Q: The target is a hypervirulence associated protein TUDOR domain-containing protein from Tremellomycetes, possibly just one domain of it.

Target sequence: MASPNKPPALLPDHTYIHVSSDLPPDAIAAAVSSSSQPDVKLEYRGPVGELDGEYIFEVASKAGEPVKRSGDLWSAKGDSVVHSVRSVPGVGSAEVLEHKQRSKRDEF

Starting antibody Fv, numbered sequentially along each chain: VH: QVQLQQSGAELSKPGASVKMSCKASGYNFTRYFAHWIKQRPGQGLEWIGYINPFDGRIEYNQNFKDKATLTADKSSSTAYMELSSLTSEDSAVYYCARGQTSLDYWGQGTTLTVSS VL: DIQLTQSPSSLAVSAGDNVTMSCKSSQSLFNEQVKFIFLAWYQQKPGQSPKLLIYWASKRHSGVPDRFTGSGSGTDFTLTISRVQVEDLAIYYCHQSLRGYTFGGGTKLEIK

Here is the predicted structure of the unmutated complex.
């Protein structure tokens, strides 16, 4: 049976965070952008399934360029970004979506 | 379809311990805090603590950190609370609930009676 | 260590009346990062588990009638029930989730 609530299609070498929260996704994105991470922003990409409060965010630069999963910015700041998301009041969990192993080791 | 089904009533003696359960269904158990709340007969609601089933992190109300022990089993989608060194003050209904900024679903409660 | 003080402790009204009850917090419940107020209201009817009525101070939970209105900001919050019905007999609790989780002492609503 096809599921009507498939996760959003994820692009290779882009960075995604799976977040659980009862806050709306735009409040989480705004909190990360404005107070704790001046170099990145989160862009809401959709829900996970039919379950309320499970969100996929893409990590982008302030200019809106994708933050590459294999890039220097993520290598330098990735742990700090994830900590910032987890520290937002009302966030239950946050984890980077890991890629499956492929010939390009950096694919999501 | 979200349901929190709590274990049955308990009758215990002072000094003993009791462990009660809260089984979650209809949602991803690991994505929401599981809370425990105490209500003594004719009294208000008192927050005990929560466990985050995602990573096992726990926050206690300071008044309960030496009384309650919270655990969770991801494979059965079940949160547990153990109460130790029981006294008559522990006689209450205990609720589980889920949420982060608010508690949107509650279990039916487990009644504990501690009698000498 | 946020304290919530509810008033009155009880009140009795006739069906059809409008009622207002208060919750005062010892600290602001507004969070600057997310721009929400971390205050909720719960209804507990006799013999039942509590049920969420209002979250973020003013947002009604799914299925809650529009005669229930939450308002307030900062430290002072109000639950208003317009055209009270017999089924509204309950104890009403406010609750904060900004620093730990704290319930107020409750306001018992009785219908004459």
């Amino acid at each position: 049976m096809a599921s009507p609530n498939k996760p959003p299609a994820l692009l290779p070498d882009h960075t995604y965070i799976h977040v659980s929260s009862d806050l709306p996704p735009d409040a989480i994105a705004a909190a990360v952008s404005s107070s704790s991470q001046p170099d990145v922003k989160l862009e809401y990409r959709g829900p996970v399934g039919e379950l309320d409060g499970e969100y996929i965010f893409e990590v982008a630069s302030k200019a809106g360029e994708p933050v590459k999963r294999s890039g220097d910015l993520w290598s330098a700041k990735g742990d700090s970004v994830v900590h910032s998301v987890r520290s937002v009041p009302g966030v239950g969990s946050a984890e980077v979506l890991e890629h499956k192993q492929r010939s390009k080791r950096d694919e999501f | 379809q979200v349901q929190l089904q709590q274990s049955g009533a308990e009758l215990s003696k002072p000094g003993a311990s009791v462990k009660m359960s809260c089984k979650a269904s209809g949602y991803n158990f690991t994505r929401y805090f599981a809370h425990w709340i105490k209500q003594r007969p004719g009294q208000g609601l008192e927050w005990i603590g929560y466990i985050n089933p995602f990573d096992g992190r726990i926050e206690y109300n300071q008044n309960f950190k030496d009384k309650a022990t919270l655990t969770a089993d991801k494979s059965s989608s079940t949160a547990y609370m153990e109460l130790s060194s029981l006294t008559s003050e522990d006689s209450a209904v205990y609720y589980c609930a889920r949420g982060q900024t608010s508690l949107d679903y509650w279990g039916q409660g487990t009644t504990l009676t501690v009698s000498s | 260590d946020i304290q919530l003080t509810q008033s009155p402790s009880s009140l009795a009204v006739s069906a059809g009346d409008n009622v207002t009850m208060s919750c005062k917090s010892s600290q602001s419940l507004f969070n600057e990062q997310v721009k929400f107020i971390f205050l909720a209201w719960y209804q507990q009817k006799p013999g039942q588990s509590p049920k969420l009525l209002i979250y973020w101070a003013s947002k009604r939970h799914s299925g809650v009638p529009d005669r229930f209105t939450g308002s307030g900001s900062g430290t002072d919050f109000t639950l208003t029930i317009s055209r009270v019905q017999v089924e509204d007999l309950a104890i009403y609790y406010c609750h904060q989730s900004l620093r730990g989780y704290t319930f107020g002492g409750g306001t018992k609503l009785e219908i004459k």

A: All structures and outcomes here come from computational prediction, so real binding may differ.

Q: Does VH Asp104Lys improve affinity for the target?

A: Yes, predicted affinity improves, and the replacement is kept. The aspartate in CDR-H3 has no steady target contact, and the lysine only grazes target Asp22. VH Arg31 also rearranges its hydrogen bonds, while VH Tyr32 and Phe33 each lose a contact. A positive charge plausibly suits a surface bearing target Asp22, Asp52 and Glu54 better than a negative one.

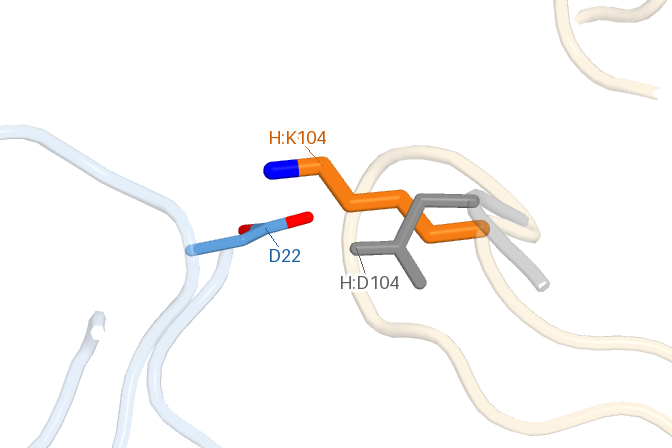
VH Asp104Lys beside target Asp22, with the old side chain gray, the new one orange and target residues blue. The close-ups each come from a single predicted structure, whose polar contacts are dashed; the description keeps to bonds found in a majority of the models.

Q: Should VL Val34Ile be avoided?

A: Yes, predicted binding drops. Valine in CDR-L1 rests against target Leu23; isoleucine does too, and also reaches target Ala31. However, VL Asn31 and Gln33 both lose hold of target Pro89, so the extra bulk may unsettle the loop.

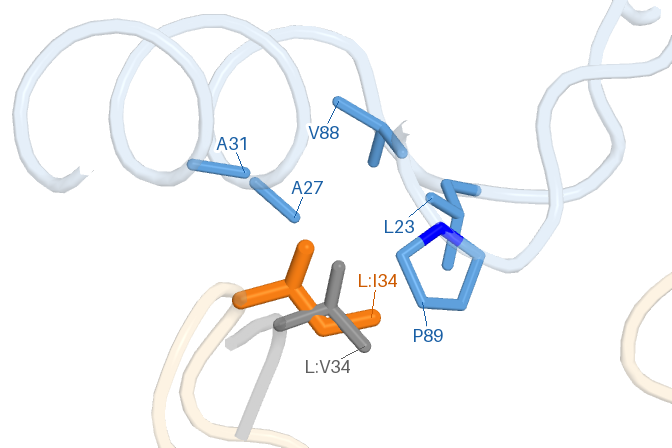
VL Val34Ile with target Leu23, Ala31 and Pro89.

Q: Assess whether VL Gln33Leu damages binding.

A: It doesn't; modelled binding is stable. Glutamine lies against target Pro89, whereas leucine meets target Ala31. One small nonpolar contact seems to substitute for another, and glutamine stays.

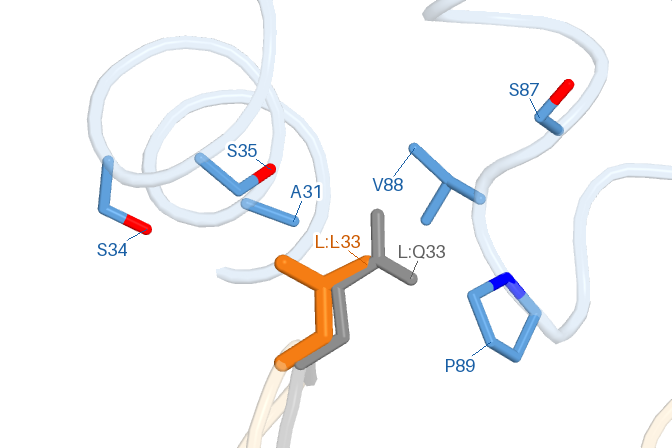
VL Gln33Leu with target Ala31 and Pro89.

Q: After VL Trp56Met, does the binder attach better?

A: No, it is expected to attach less well. Both side chains contact target Leu23 and Pro24 from CDR-L2. The broad, rigid tryptophan ring probably covers this hydrophobic patch better than a slim, flexible methionine.

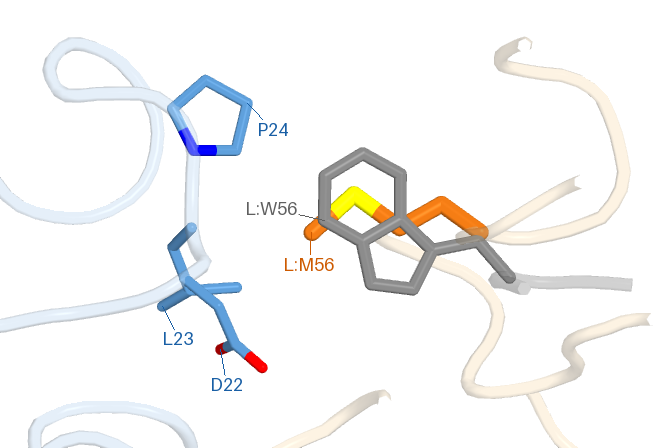
VL Trp56Met with target Leu23 and Pro24.

Q: Does the VL Asn31Ser mutant gain or lose affinity?

A: It loses predicted affinity. Asparagine in CDR-L1 sits against target Pro89, which serine hardly reaches. The shorter side chain likely leaves the proline less well covered.

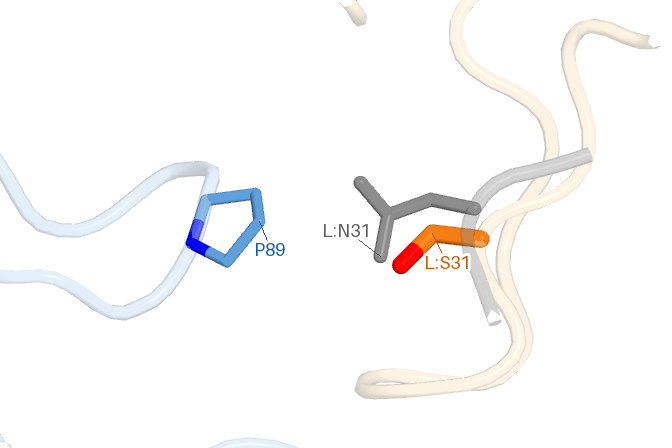
VL Asn31Ser with target Pro89.

Q: Does VL Phe36Tyr improve affinity?

A: No, computed affinity is steady, so phenylalanine remains. Its ring in CDR-L1 touches target Pro24, and tyrosine keeps that contact while adding target Ala27. The hydroxyl finds no hydrogen-bond partner on the target, which may be why it adds little.

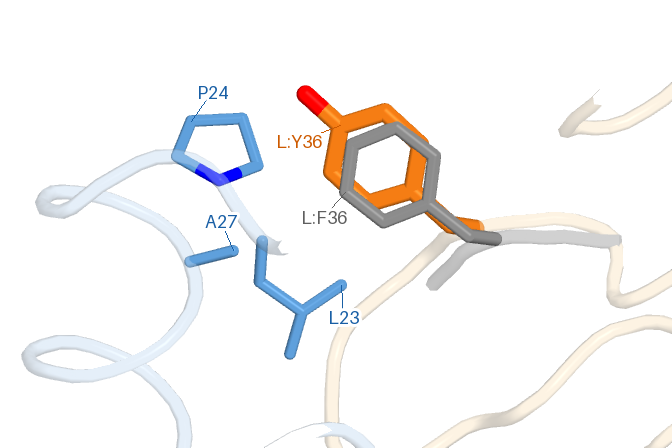
VL Phe36Tyr with target Pro24 and Ala27.

Q: Should VH Gln100Tyr be avoided?

A: Yes, binding is predicted to drop. Glutamine in CDR-H3 contacts target Asp22 and Gly90. Tyrosine keeps both, adds target Val91 and Gly92, and hydrogen-bonds to the Gly92 backbone. Meanwhile, VH Tyr32 loses its packing and hydrogen bond with target Glu54, suggesting that the ring gains its contacts at a neighbor's expense.

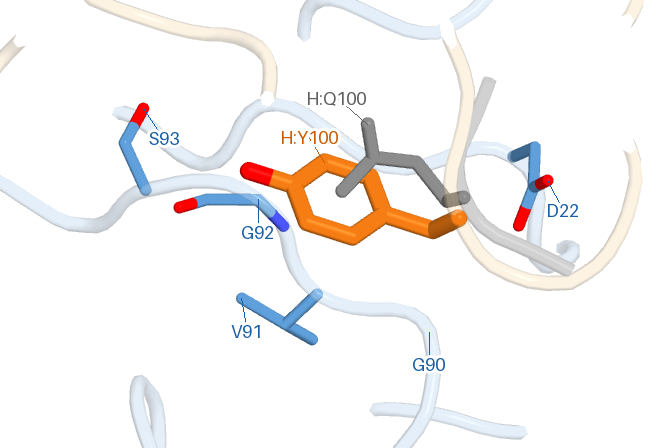
VH Gln100Tyr with target Asp22, Gly90, Val91 and Gly92.

Q: Assess whether VH Ser102Tyr damages binding.

A: It doesn't; predicted binding improves, and this mutant becomes the best design so far. Serine in CDR-H3 only brushes target Asp22. Tyrosine packs against that residue and hydrogen-bonds to it through its own backbone, and the backbone of VH Gln100 gains a similar bond. The ring may help seat the loop around the aspartate.

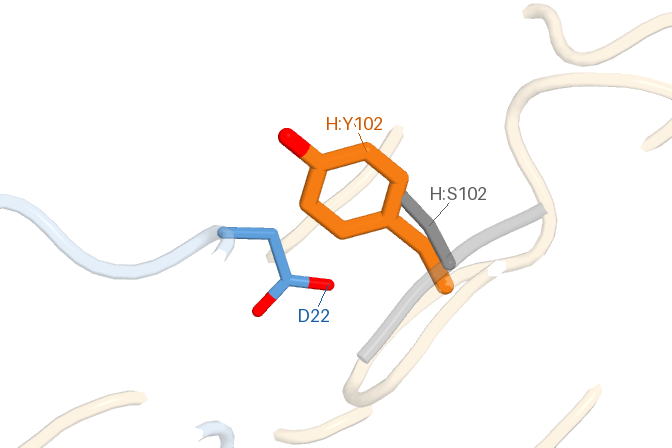
VH Ser102Tyr with target Asp22.

Q: With VH Tyr102 in place, does VL Val34Ile make the binder attach better?

A: No, it attaches less well in the prediction. Isoleucine retains valine's contact with target Leu23 and adds target Pro89, but VL Gln33 shifts from that proline to target Ala31. In both backgrounds, the larger side chain appears to disturb how CDR-L1 sits.

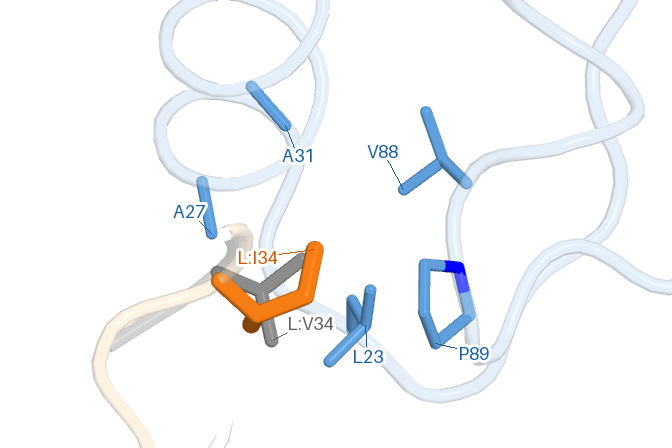
VL Val34Ile with target Leu23, Ala31 and Pro89.

Q: Does the VL Asn31Gln mutant gain or lose affinity?

A: Neither; expected affinity is unchanged, and asparagine stays. Both amides lie against target Pro89. Taken with the serine result, this suggests that the position needs enough length to reach the proline, with no reward for more.

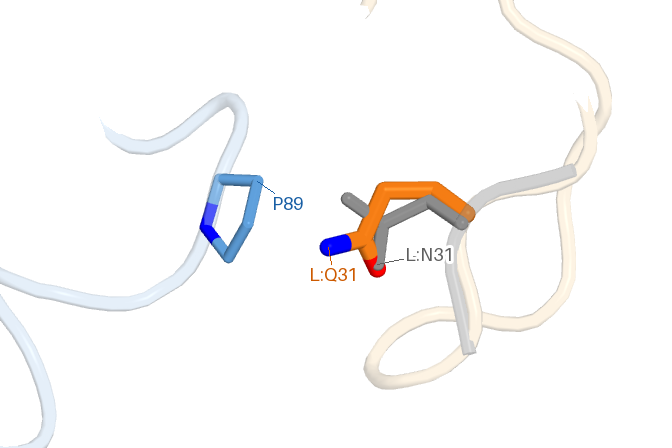
VL Asn31Gln with target Pro89.

Q: Does VH Asn28Thr improve affinity?

A: No, modelled affinity holds steady. Neither residue makes a lasting target contact from this part of CDR-H1. Nearby, VH Tyr32 gains a hydrogen bond to the backbone of target Asp52 and VH Arg31 loses one to that of target His18, perhaps an even trade. The replacement is not kept.

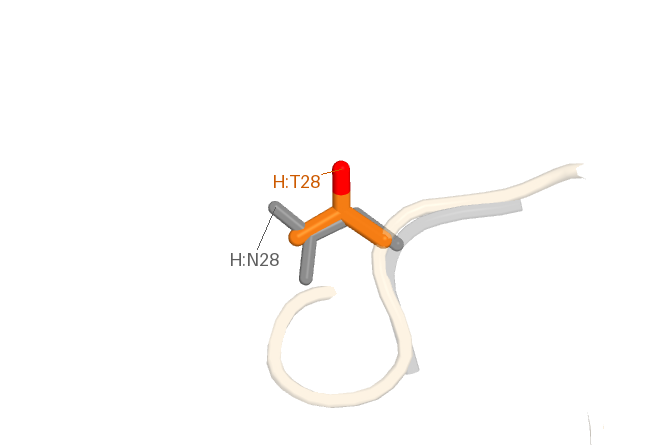
VH Asn28Thr, with no target residue close enough to be drawn.

Q: Should VL Phe36Tyr be avoided in the design carrying VH Tyr102?

A: Not necessarily; it is predicted to be neutral. Here both rings cover target Leu23, Pro24 and Ala27. The aromatic ring seems to do the work with or without a hydroxyl, and phenylalanine stays.

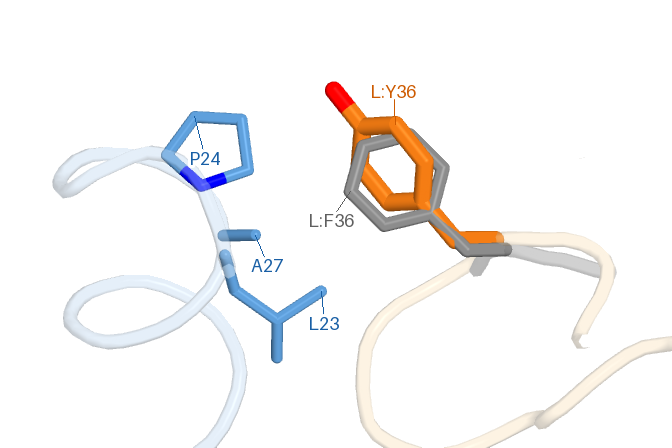
VL Phe36Tyr with target Leu23, Pro24 and Ala27.

Q: Assess whether VH Arg57Leu damages binding.

A: It doesn't; computed binding is stable. Neither side chain engages the target steadily from this CDR-H2 position, which probably explains why losing the charge matters little. Arginine is retained.

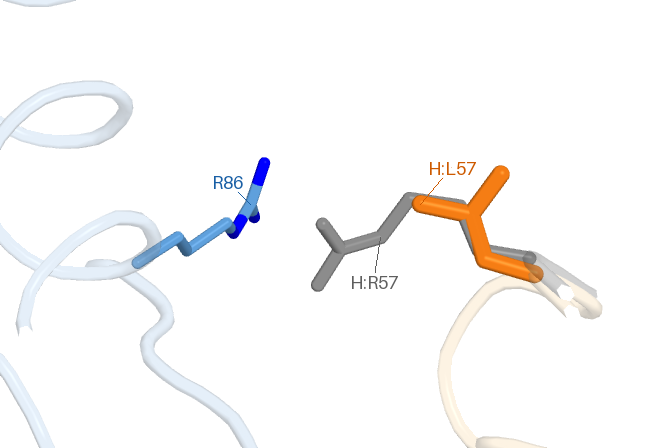
VH Arg57Leu with target Arg86.

Q: After VH Tyr32His, does the binder attach better?

A: Yes, it is predicted to attach better, making this the best design so far. Tyrosine in CDR-H1 packs against target Ser20 and Glu54 and hydrogen-bonds to the glutamate. Histidine keeps the serine contact and the hydrogen bond, giving up the packing on the glutamate.

VH Arg98 now forms a salt bridge and a hydrogen bond with target Asp52, and the backbone of VH Arg31 bonds to target Ser93. The smaller ring may let these neighbors settle closer.

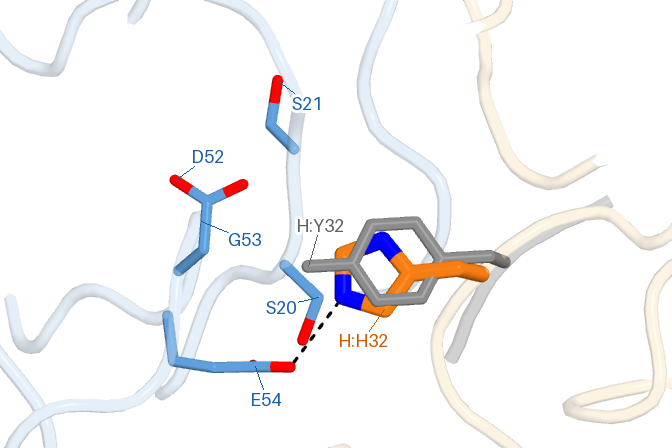
VH Tyr32His with target Ser20, Asp52 and Glu54.

Q: Does the VH Thr101Tyr mutant gain or lose affinity?

A: It loses a great deal of predicted affinity. Threonine in CDR-H3 hydrogen-bonds to target Asp22 through both side chain and backbone, and nestles against target Asp22 and Leu23. Tyrosine keeps only the backbone bond and lies on target Pro89 and Gly90 instead. VH Arg31 and His32 also lose contacts with target Ser93 and Ser20, respectively. The ring is probably too large for a spot that suits a short hydroxyl side chain.

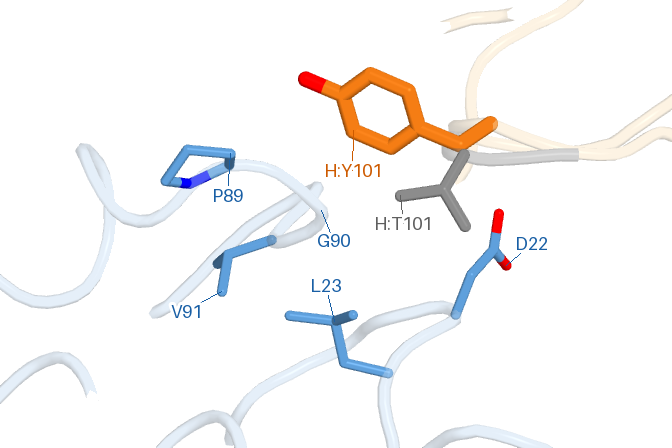
VH Thr101Tyr with target Asp22, Leu23, Pro89 and Gly90.

Q: Does VH Phe33Ser improve affinity?

A: No, expected affinity stays about the same. Phenylalanine in CDR-H1 rests on target Gly92, while serine makes no steady contact. VH Arg57 gains a hydrogen bond to that glycine's backbone, which may compensate. Phenylalanine stays.

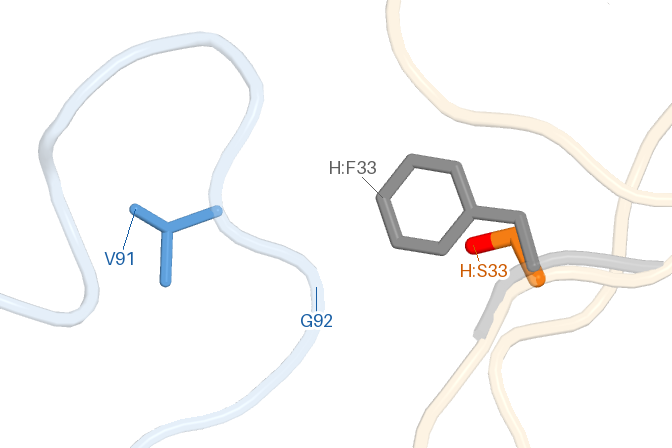
VH Phe33Ser with target Val91 and Gly92.

Q: Which design is best overall?

A: The one carrying VH Tyr32His + Ser102Tyr + Asp104Lys, with VL unchanged. It is predicted to bind far better than the starting design, and its modelled interface is confident.

Final sequence: VH: QVQLQQSGAELSKPGASVKMSCKASGYNFTRHFAHWIKQRPGQGLEWIGYINPFDGRIEYNQNFKDKATLTADKSSSTAYMELSSLTSEDSAVYYCARGQTYLKYWGQGTTLTVSS VL: DIQLTQSPSSLAVSAGDNVTMSCKSSQSLFNEQVKFIFLAWYQQKPGQSPKLLIYWASKRHSGVPDRFTGSGSGTDFTLTISRVQVEDLAIYYCHQSLRGYTFGGGTKLEIK

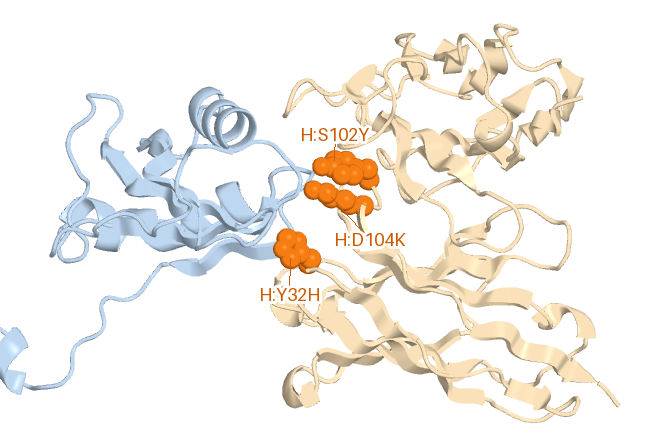
The final complex, with the target pale blue, the binder pale orange and the side chains that differ from the start shown as orange spheres.

Q: What does this target want from a binder?

A: The predictions favor a CDR-H3 that holds target Asp22 through backbone hydrogen bonds, with a small hydroxyl-bearing threonine at VH 101, glutamine at VH 100 and tyrosine at VH 102. They also favor positive charge facing the acidic residues. In the final model, VH Arg98 and Lys104 pair with target Asp52, and VH Arg31 with target Glu54 and Glu95, beside a compact, hydrogen-bonding histidine at VH 32. VH Asn52 and Phe54 engage the target strand from Gly92 to Glu95, though neither they nor VH Arg31 and Arg98 are varied here.

The nonpolar patch at target Leu23, Pro24 and Ala27 appears to suit aromatic rings at VL 36 and 56 and valine at VL 34. Target Pro89 is covered by VL Phe38 and either asparagine or glutamine at VL 31.

The predictions argue against tyrosine at VH 100 and especially VH 101, aspartate at VH 104, serine at VL 31, isoleucine at VL 34 and methionine at VL 56. Touching more target residues is not enough, particularly when neighboring side chains lose their own contacts.